Nanobody variants against a Bacillaceae sporulation protein

The target was a sporulation protein from Bacillaceae, possibly a single domain of it: MDQSLTYLQEVLSNYTEEIDAIRDIDEKISTNQYPSENLFSRDLDEEESRILREIILKEIHHANESGDHERGYQLHEVYELLY

The starting binder was this nanobody, numbered sequentially along its chain: ELQLVESGGGLVQAGGSLTVSCAASGFTGNIVREGWSRQAPGKERELVAAIIVGFGTTYADTVKGRFTISRDNAKNTLYLQMNSLKPEDTAMYYCAARDLTVPGDPDDPFDYWGQGTQVTVSG

Backbone model:
């Protein structure tokens, strides 16, 4: 099972109550059950990719500053697939 | 479409307190950051306080412990409570917000700005 998408959904859960665009992306992941982050990234439009890149970059910086380098690594795996 | 209107500015003596408000209208379902910046005459605009979805609140070092940012979600209103005011807090105070669906500028933390409310602290 793709561990990077698990870390991504945990990040998105912090936003889904307040941010409509993030809730829509989270629902896409849950509904389509992507087997990999590569297949997920191919299913994103330009706006979705830009939104995720902004959110994921902030979370990578936070994870590394707090010493959670596994989280930072897993999120970076998704980040590198977003253009 | 998002509009921000500040109010509550005025003249206050050093050591006093003041609350400024920012009423938001229009759609805000994608606001990821909202906050207050200020600009004193002859100086650059500086961030004072912000609320960031997922991360909580942040404050400039110069106001930490004296200012409190808060939000009333039912009224779509952002507040800045300013205590222990100093003459150097004199500035135009701007409410600002970042809409996550607007393509951002990495050097500009906000997409929408209010017109400002003047706070003047006399010594």
């Amino acid at each position: 099972m793709d561990q990077s998408l698990t870390y991504l959904q945990e990040v998105l859960s912090n936003y889904t109550e307040e941010i409509d665009a993030i809730r829509d992306i989270d629902e896409k992941i849950s509904t389509n059950q992507y087997p990999s982050e590569n297949l997920f990234s191919r299913d994103l439009d330009e706006e979705e990719s830009r939104i995720l890149r902004e959110i994921i970059l902030k979370e990578i910086h936070h994870a590394n500053e707090s010493g959670d380098h596994e989280r930072g690594y897993q999120l970076h795996e998704v980040y590198e697939l977003l253009y | 479409e998002l509009q921000l209107v500040e109010s509550g500015g005025g003249l206050v003596q050093a050591g006093g307190s003041l609350t400024v408000s920012c009423a938001a209208s229009g759609f805000t379902g994608n606001i990821v950051r909202e906050g207050w910046s200020r600009q004193a005459p002859g100086k650059e605009r500086e961030l004072v306080a912000a609320i960031i979805v997922g991360f909580g609140t942040t404050y400039a070092d110069t106001v930490k412990g004296r200012f409190t940012i808060s939000r009333d979600n039912a009224k779509n209103t952002l507040y800045l409570q300013m205590n222990s005011l100093k003459p150097e807090d004199t500035a135009m105070y701007y409410c600002a917000a970042r809409d996550l669906t607007v393509p951002g500028d990495p050097d500009d933390p906000f997409d929408y700005w209010g017109q400002g409310t003047q706070v003047t602290v006399s010594g």

All structures and binding outcomes here were computed, and none was measured.

The first design changed binder Phe55 to Met and Leu100 to Asp. Phe55, in CDR2, had rested against target Lys58, Glu59 and His62. Leu100, in CDR3, had nestled among target Ile22, Ile51, Glu54 and Ile55, its backbone hydrogen-bonded to Arg50. Predicted binding verdict for the pair: greatly worsened. No reliable complex emerged. Placing a carboxylate among isoleucines was probably costly, though Met55 may have contributed.

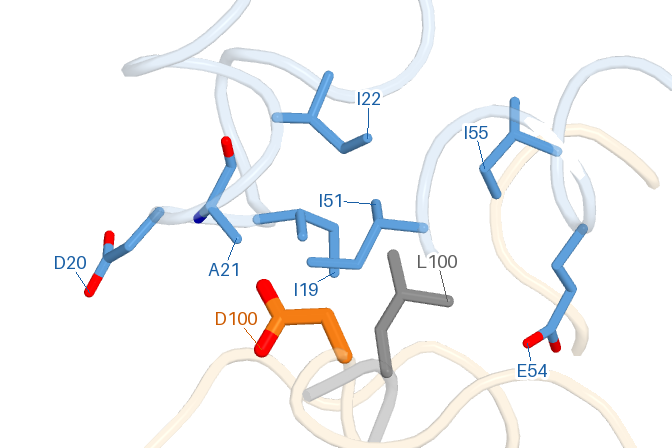
Leu100 to Asp overlaid on the starting pose, with the old side chain gray, the new one orange and target residues, including Ile22, Ile51 and Ile55, blue. Each close-up shows one of several predicted models, with close polar atoms joined by dashes; the text counts only contacts that most of the models share.

With the starting binder still the baseline, the next design changed Val32 to Leu in CDR1 and Phe55 to Arg. Val32 had touched target Tyr15, and Phe55 the target helix around Lys58. Note on these edits: predicted binding fell sharply. The binder's placement became uncertain. Target Lys58 may have repelled the arginine.

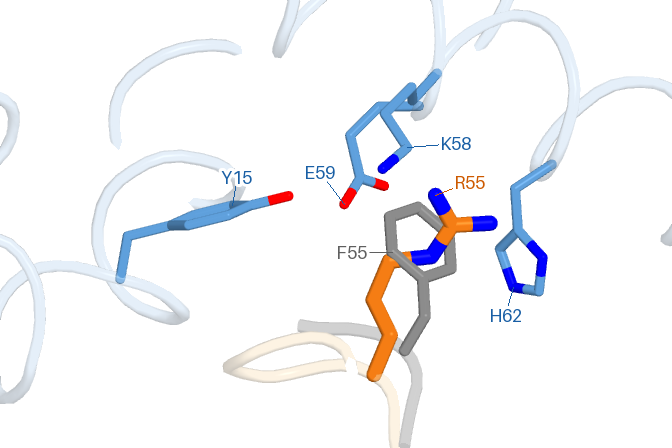
Phe55 to Arg on the baseline pose, near target Lys58, Glu59 and His62.

Binder Gly54 to Gln came with Leu100 to Tyr. Gly54, in CDR2, had only grazed target Asn14 and Tyr15, while Leu100 had occupied the isoleucine patch. Predicted affinity for this variant dropped steeply. No dependable pose was found, perhaps because one or both larger side chains crowded the interface.

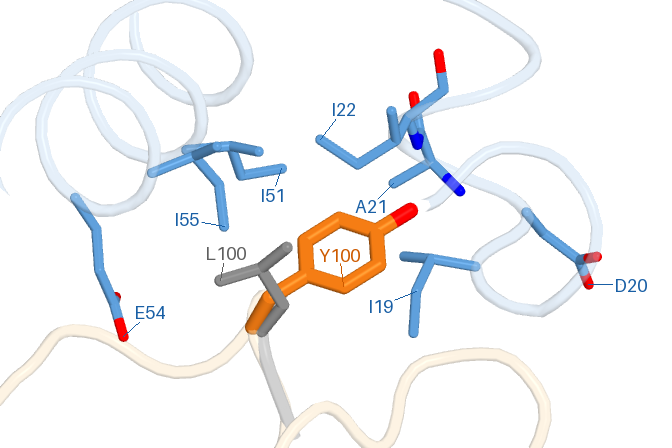
Leu100 to Tyr on the baseline pose, among target Ile22, Ile51 and Ile55.

Arg98 to Tyr replaced a CDR3 residue that had formed a salt bridge with target Glu54 while lying near the like-charged Arg50. Computed binding verdict, Tyr98 in the binder: much worse. The complex could not be modelled with confidence. The salt bridge was probably worth more than any relief from repulsion.

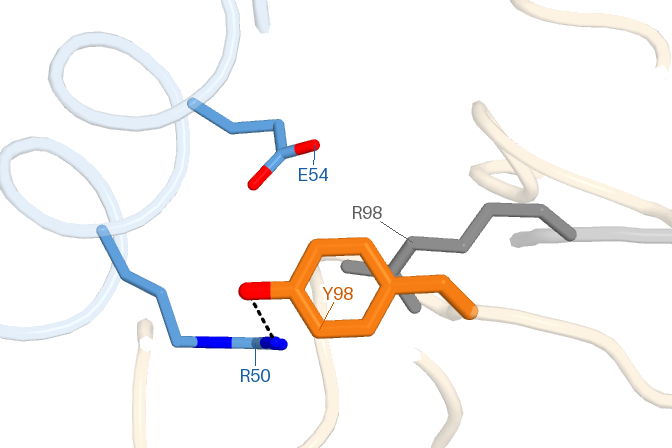
Arg98 to Tyr beside target Arg50 and Glu54.

Val53 to Lys altered a CDR2 residue that had leaned on target Tyr15 and Ile19. Note on this edit: expected binding went far down. The binder had no convincing placement, and a long, charged side chain likely suited that nonpolar surface poorly.

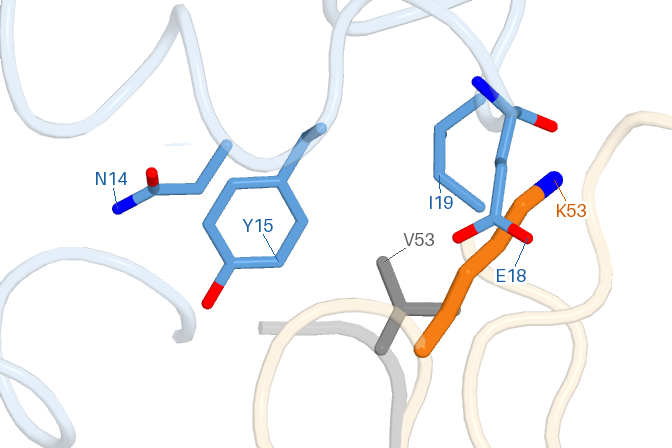
Val53 to Lys on the baseline pose, near target Tyr15, Glu18 and Ile19.

Arg33 to Leu removed a CDR1 positive charge that had sat close to target Lys58. Predicted affinity for the Leu33 variant fell heavily. No trustworthy pose remained. The contacts did not explain this, since separating like charges would ordinarily help.

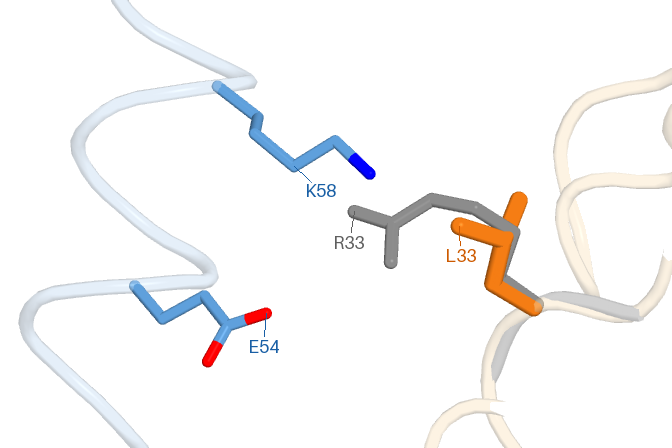
Arg33 to Leu on the baseline pose, beside target Glu54 and Lys58.

Binder Gly54 to Ile was paired with Leu100 to Ile. The glycine had brushed target Asn14 and Tyr15, and the leucine had lain against the target's isoleucines. Modelled binding verdict for the pair: greatly worsened. The bound arrangement was unclear. Bulk at position 54 or branching nearer the backbone at position 100 could have spoiled the fit.

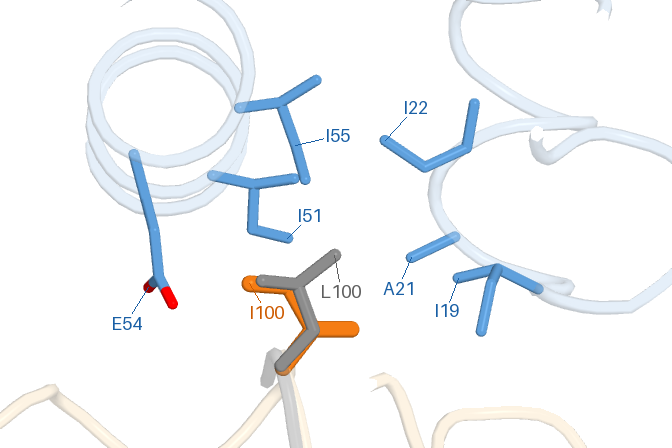
Leu100 to Ile on the baseline pose, among target Ile22, Ile51 and Ile55.

Binder Arg33 to Lys kept the positive charge near target Lys58 but changed the group carrying it. Note on Lys33: predicted binding dropped sharply. No reliable complex was obtained. Together with the leucine result, this suggested a need for arginine itself, possibly to support the binder's loops.

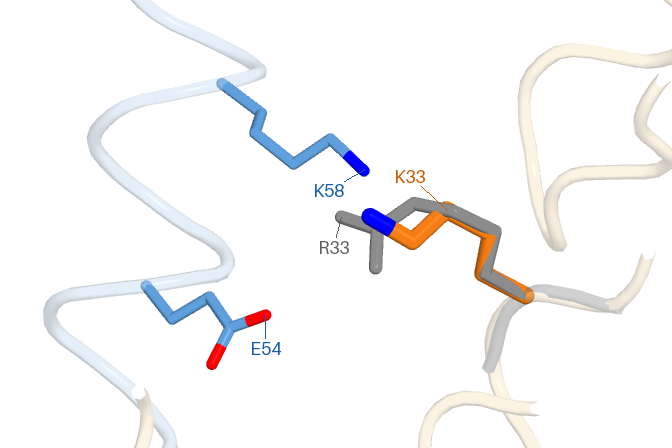
Arg33 to Lys on the baseline pose, beside target Glu54 and Lys58.

Binder Val32 to Leu was next combined with Gly104 to Glu in CDR3. Val32 had met target Tyr15, and Gly104 had made no lasting contact. Predicted affinity for this variant went up, and it became the baseline. Leu32 reached target Tyr15, Ile19 and Ile55, while binder Asn30 and Leu100 also gained contact with Ile19. Glu104 lay near the like-charged target Glu54. Fuller hydrophobic packing seemed the likelier benefit, although neither edit was tested alone.

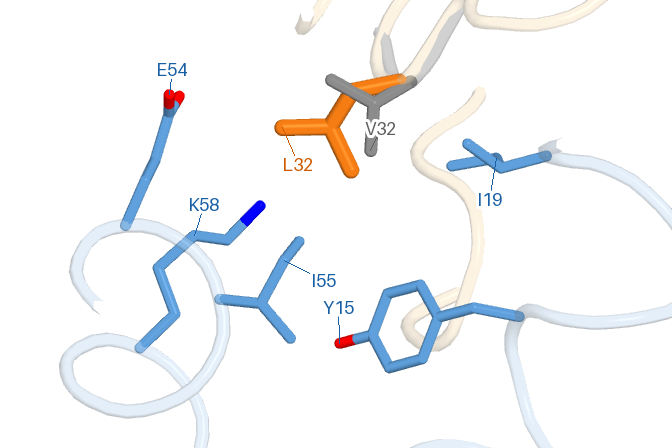
Val32 to Leu with target Tyr15, Ile19 and Ile55.

Binder Gly54 to Ser added a small hydroxyl side chain where glycine had skimmed target Asn14 and Tyr15. Predicted binding verdict, Ser54 in the binder: improved, and the edit was carried forward. Ser54 pressed against target Tyr15 and hydrogen-bonded to Glu59. These gains apparently outweighed binder Leu32 losing touch with target Ile19.

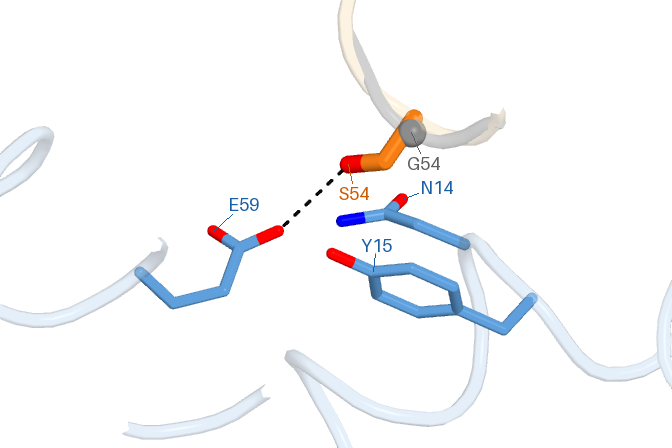
Gly54 to Ser with target Asn14, Tyr15 and Glu59.

Another design changed binder Val53 to Met and Glu104 to Val. In the new baseline, Val53 touched target Tyr15, Glu18 and Ile19, while Glu104 lay against target Glu54 and formed a salt bridge with Lys58. Note on the pair: computed binding fell steeply. The pose was unresolved. Crowding by methionine, the lost salt bridge or both may have been responsible.

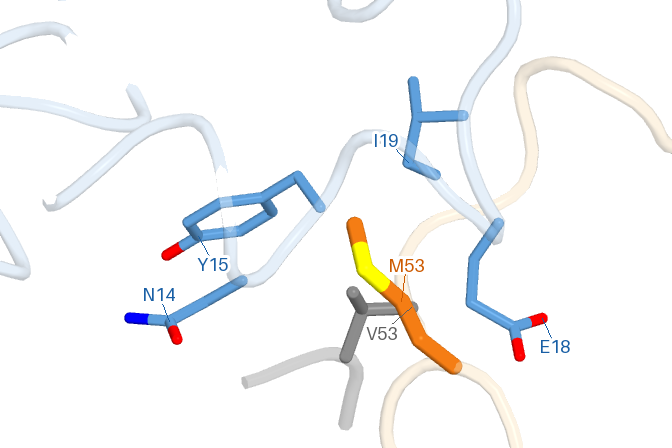
Val53 to Met on the baseline pose, near target Tyr15, Glu18 and Ile19.

Binder Leu32 to His accompanied Val53 to Pro. Both old residues had contacted target Tyr15, with Leu32 also reaching Ile55 and Val53 reaching Glu18 and Ile19. Predicted affinity for this variant went far down. No credible placement emerged. Histidine may have been too polar for the patch, and proline may have distorted CDR2.

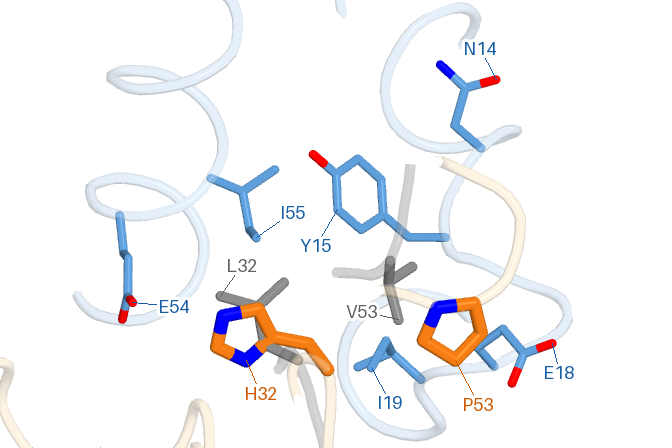
Leu32 to His and Val53 to Pro on the baseline pose, near target Tyr15, Ile19 and Ile55.

Glu34 to Met in CDR1 and Ile52 to Glu in CDR2 replaced residues with no consistent target contact. Modelled binding verdict for the pair: improved, and both joined the baseline. Glu52 formed a salt bridge with target Lys58, while binder Glu104 lost its own. Framework Asn73 gained a hydrogen bond to target Glu18, and binder Leu100 parted from target Ile19. Glu52 may have been a better placed partner for the lysine, though Met34, still without a stable contact, could have helped indirectly.

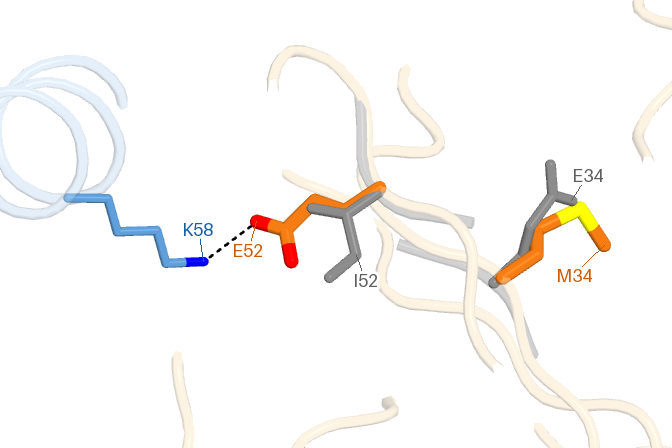
Ile52 to Glu and Glu34 to Met, with target Lys58.

Binder Asn30 to Tyr came with Val53 to Ile. Asn30, in CDR1, had touched target Ile19 and hydrogen-bonded to the backbone of Asp20 and Ala21; Val53 had met target Tyr15, Glu18 and Ile19. Note on these edits: predicted binding went down. Tyr30 lay against target Asp20, Ala21 and Ile51 without those bonds, and Ile53 kept valine's partners. Binder Leu100 traded target Ile22, Glu54 and Ile55 for Ile19. The losses probably outweighed a new hydrogen bond from binder Ser54 to target Asn14.

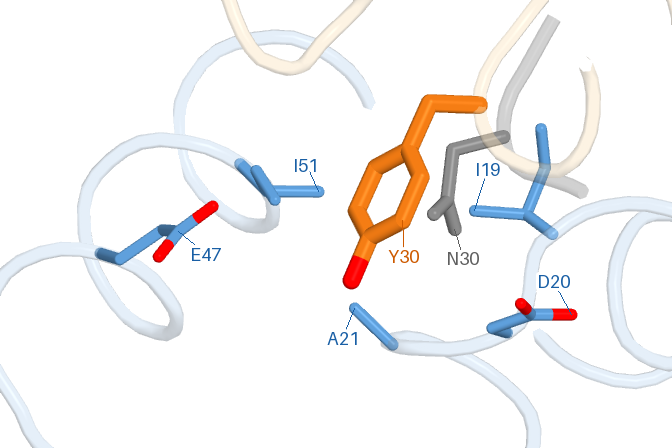
Asn30 to Tyr with target Asp20, Ala21 and Ile51.

Leu100 to Tyr and Pro103 to Asp changed CDR3 residues that had rested on the target's isoleucine patch and Arg50, respectively. Predicted affinity for this variant dropped greatly. Asp103 formed a salt bridge with target Arg50, but Tyr100 shifted to target Ile19, Glu47 and Ile51. Binder Leu32 gained contacts, while Asn30 lost its packing and its bonds to the target backbone. The larger ring plausibly pushed the interface out of register.

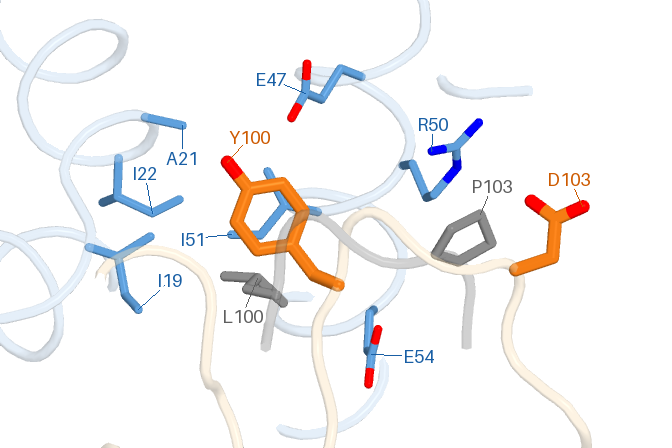
Leu100 to Tyr and Pro103 to Asp, with target Ile19, Glu47, Arg50 and Ile51.

Binder Gly29 to Ser was paired with Ser54 to Pro. Gly29, in CDR1, had shared a backbone hydrogen bond with target Asp20, and Ser54 had engaged target Tyr15 and Glu59. Computed binding verdict for the pair: worsened. Ser29 kept the backbone bond and added packing and another hydrogen bond to Asp20. Pro54 touched target Asn14 and Tyr15 but lacked the bond to Glu59, a plausible source of the decline.

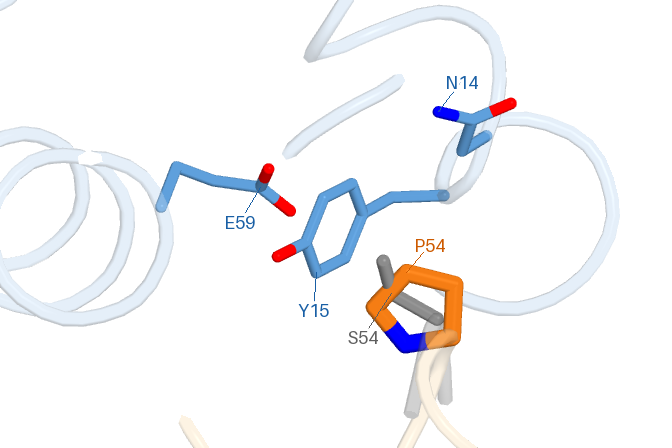
Ser54 to Pro with target Asn14, Tyr15 and Glu59.

Binder Arg33 to Ser went with Arg98 to Lys. Arg33 had neighboured target Lys58, and Arg98 had paired with target Glu54. Note on these edits: expected binding fell sharply. Ser33 made no persistent contact, and Lys98 scarcely reached Glu54. Lysine apparently lacked arginine's reach, though losing Arg33 could have been enough by itself.

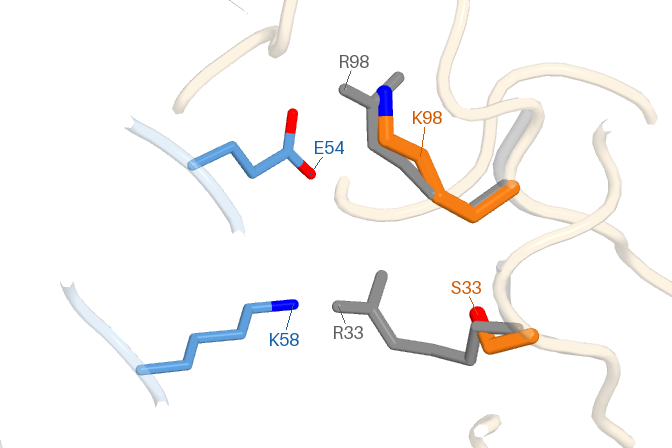
Arg98 to Lys and Arg33 to Ser, with target Glu54 and Lys58.

The best design carried Val32 to Leu, Glu34 to Met, Ile52 to Glu, Gly54 to Ser and Gly104 to Glu. It had a confidently modelled interface and far better predicted binding than the start. Its sequence was: ELQLVESGGGLVQAGGSLTVSCAASGFTGNILRMGWSRQAPGKERELVAAIEVSFGTTYADTVKGRFTISRDNAKNTLYLQMNSLKPEDTAMYYCAARDLTVPEDPDDPFDYWGQGTQVTVSG

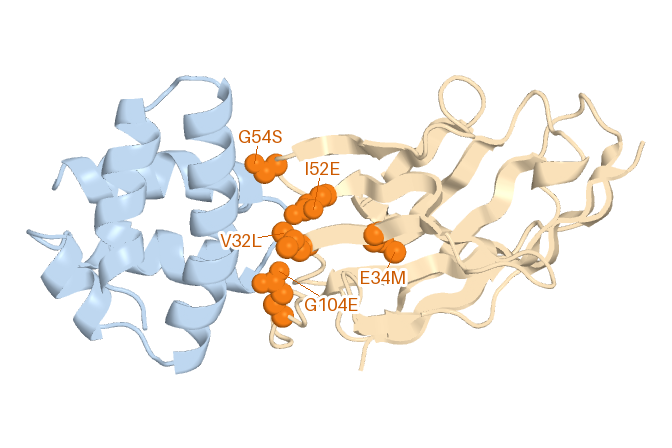
The whole final complex, with the target pale blue, the binder pale orange and side chains differing from the start as orange spheres.

Against this target, the predictions favored moderately sized aliphatic side chains on the nonpolar surface: binder Leu32 and Val53 at target Tyr15, and binder Leu100 among target Ile22, Ile51 and Ile55. Aromatic binder Phe55 covered the target helix around Lys58 and His62. Around this core they favored well-placed polar groups, with binder Asn30 bonding to the backbone of target Asp20 and Ala21, Ser54 to target Glu59, Glu52 to target Lys58 and Arg98 to target Glu54.

The predictions disfavored replacing binder Arg33, despite its like-charged neighbour, as well as lysine at binder position 53 and tyrosine at 98. Paired edits, less conclusively, argued against replacing binder Asn30, Phe55 or Leu100, and against bulk or proline at position 54.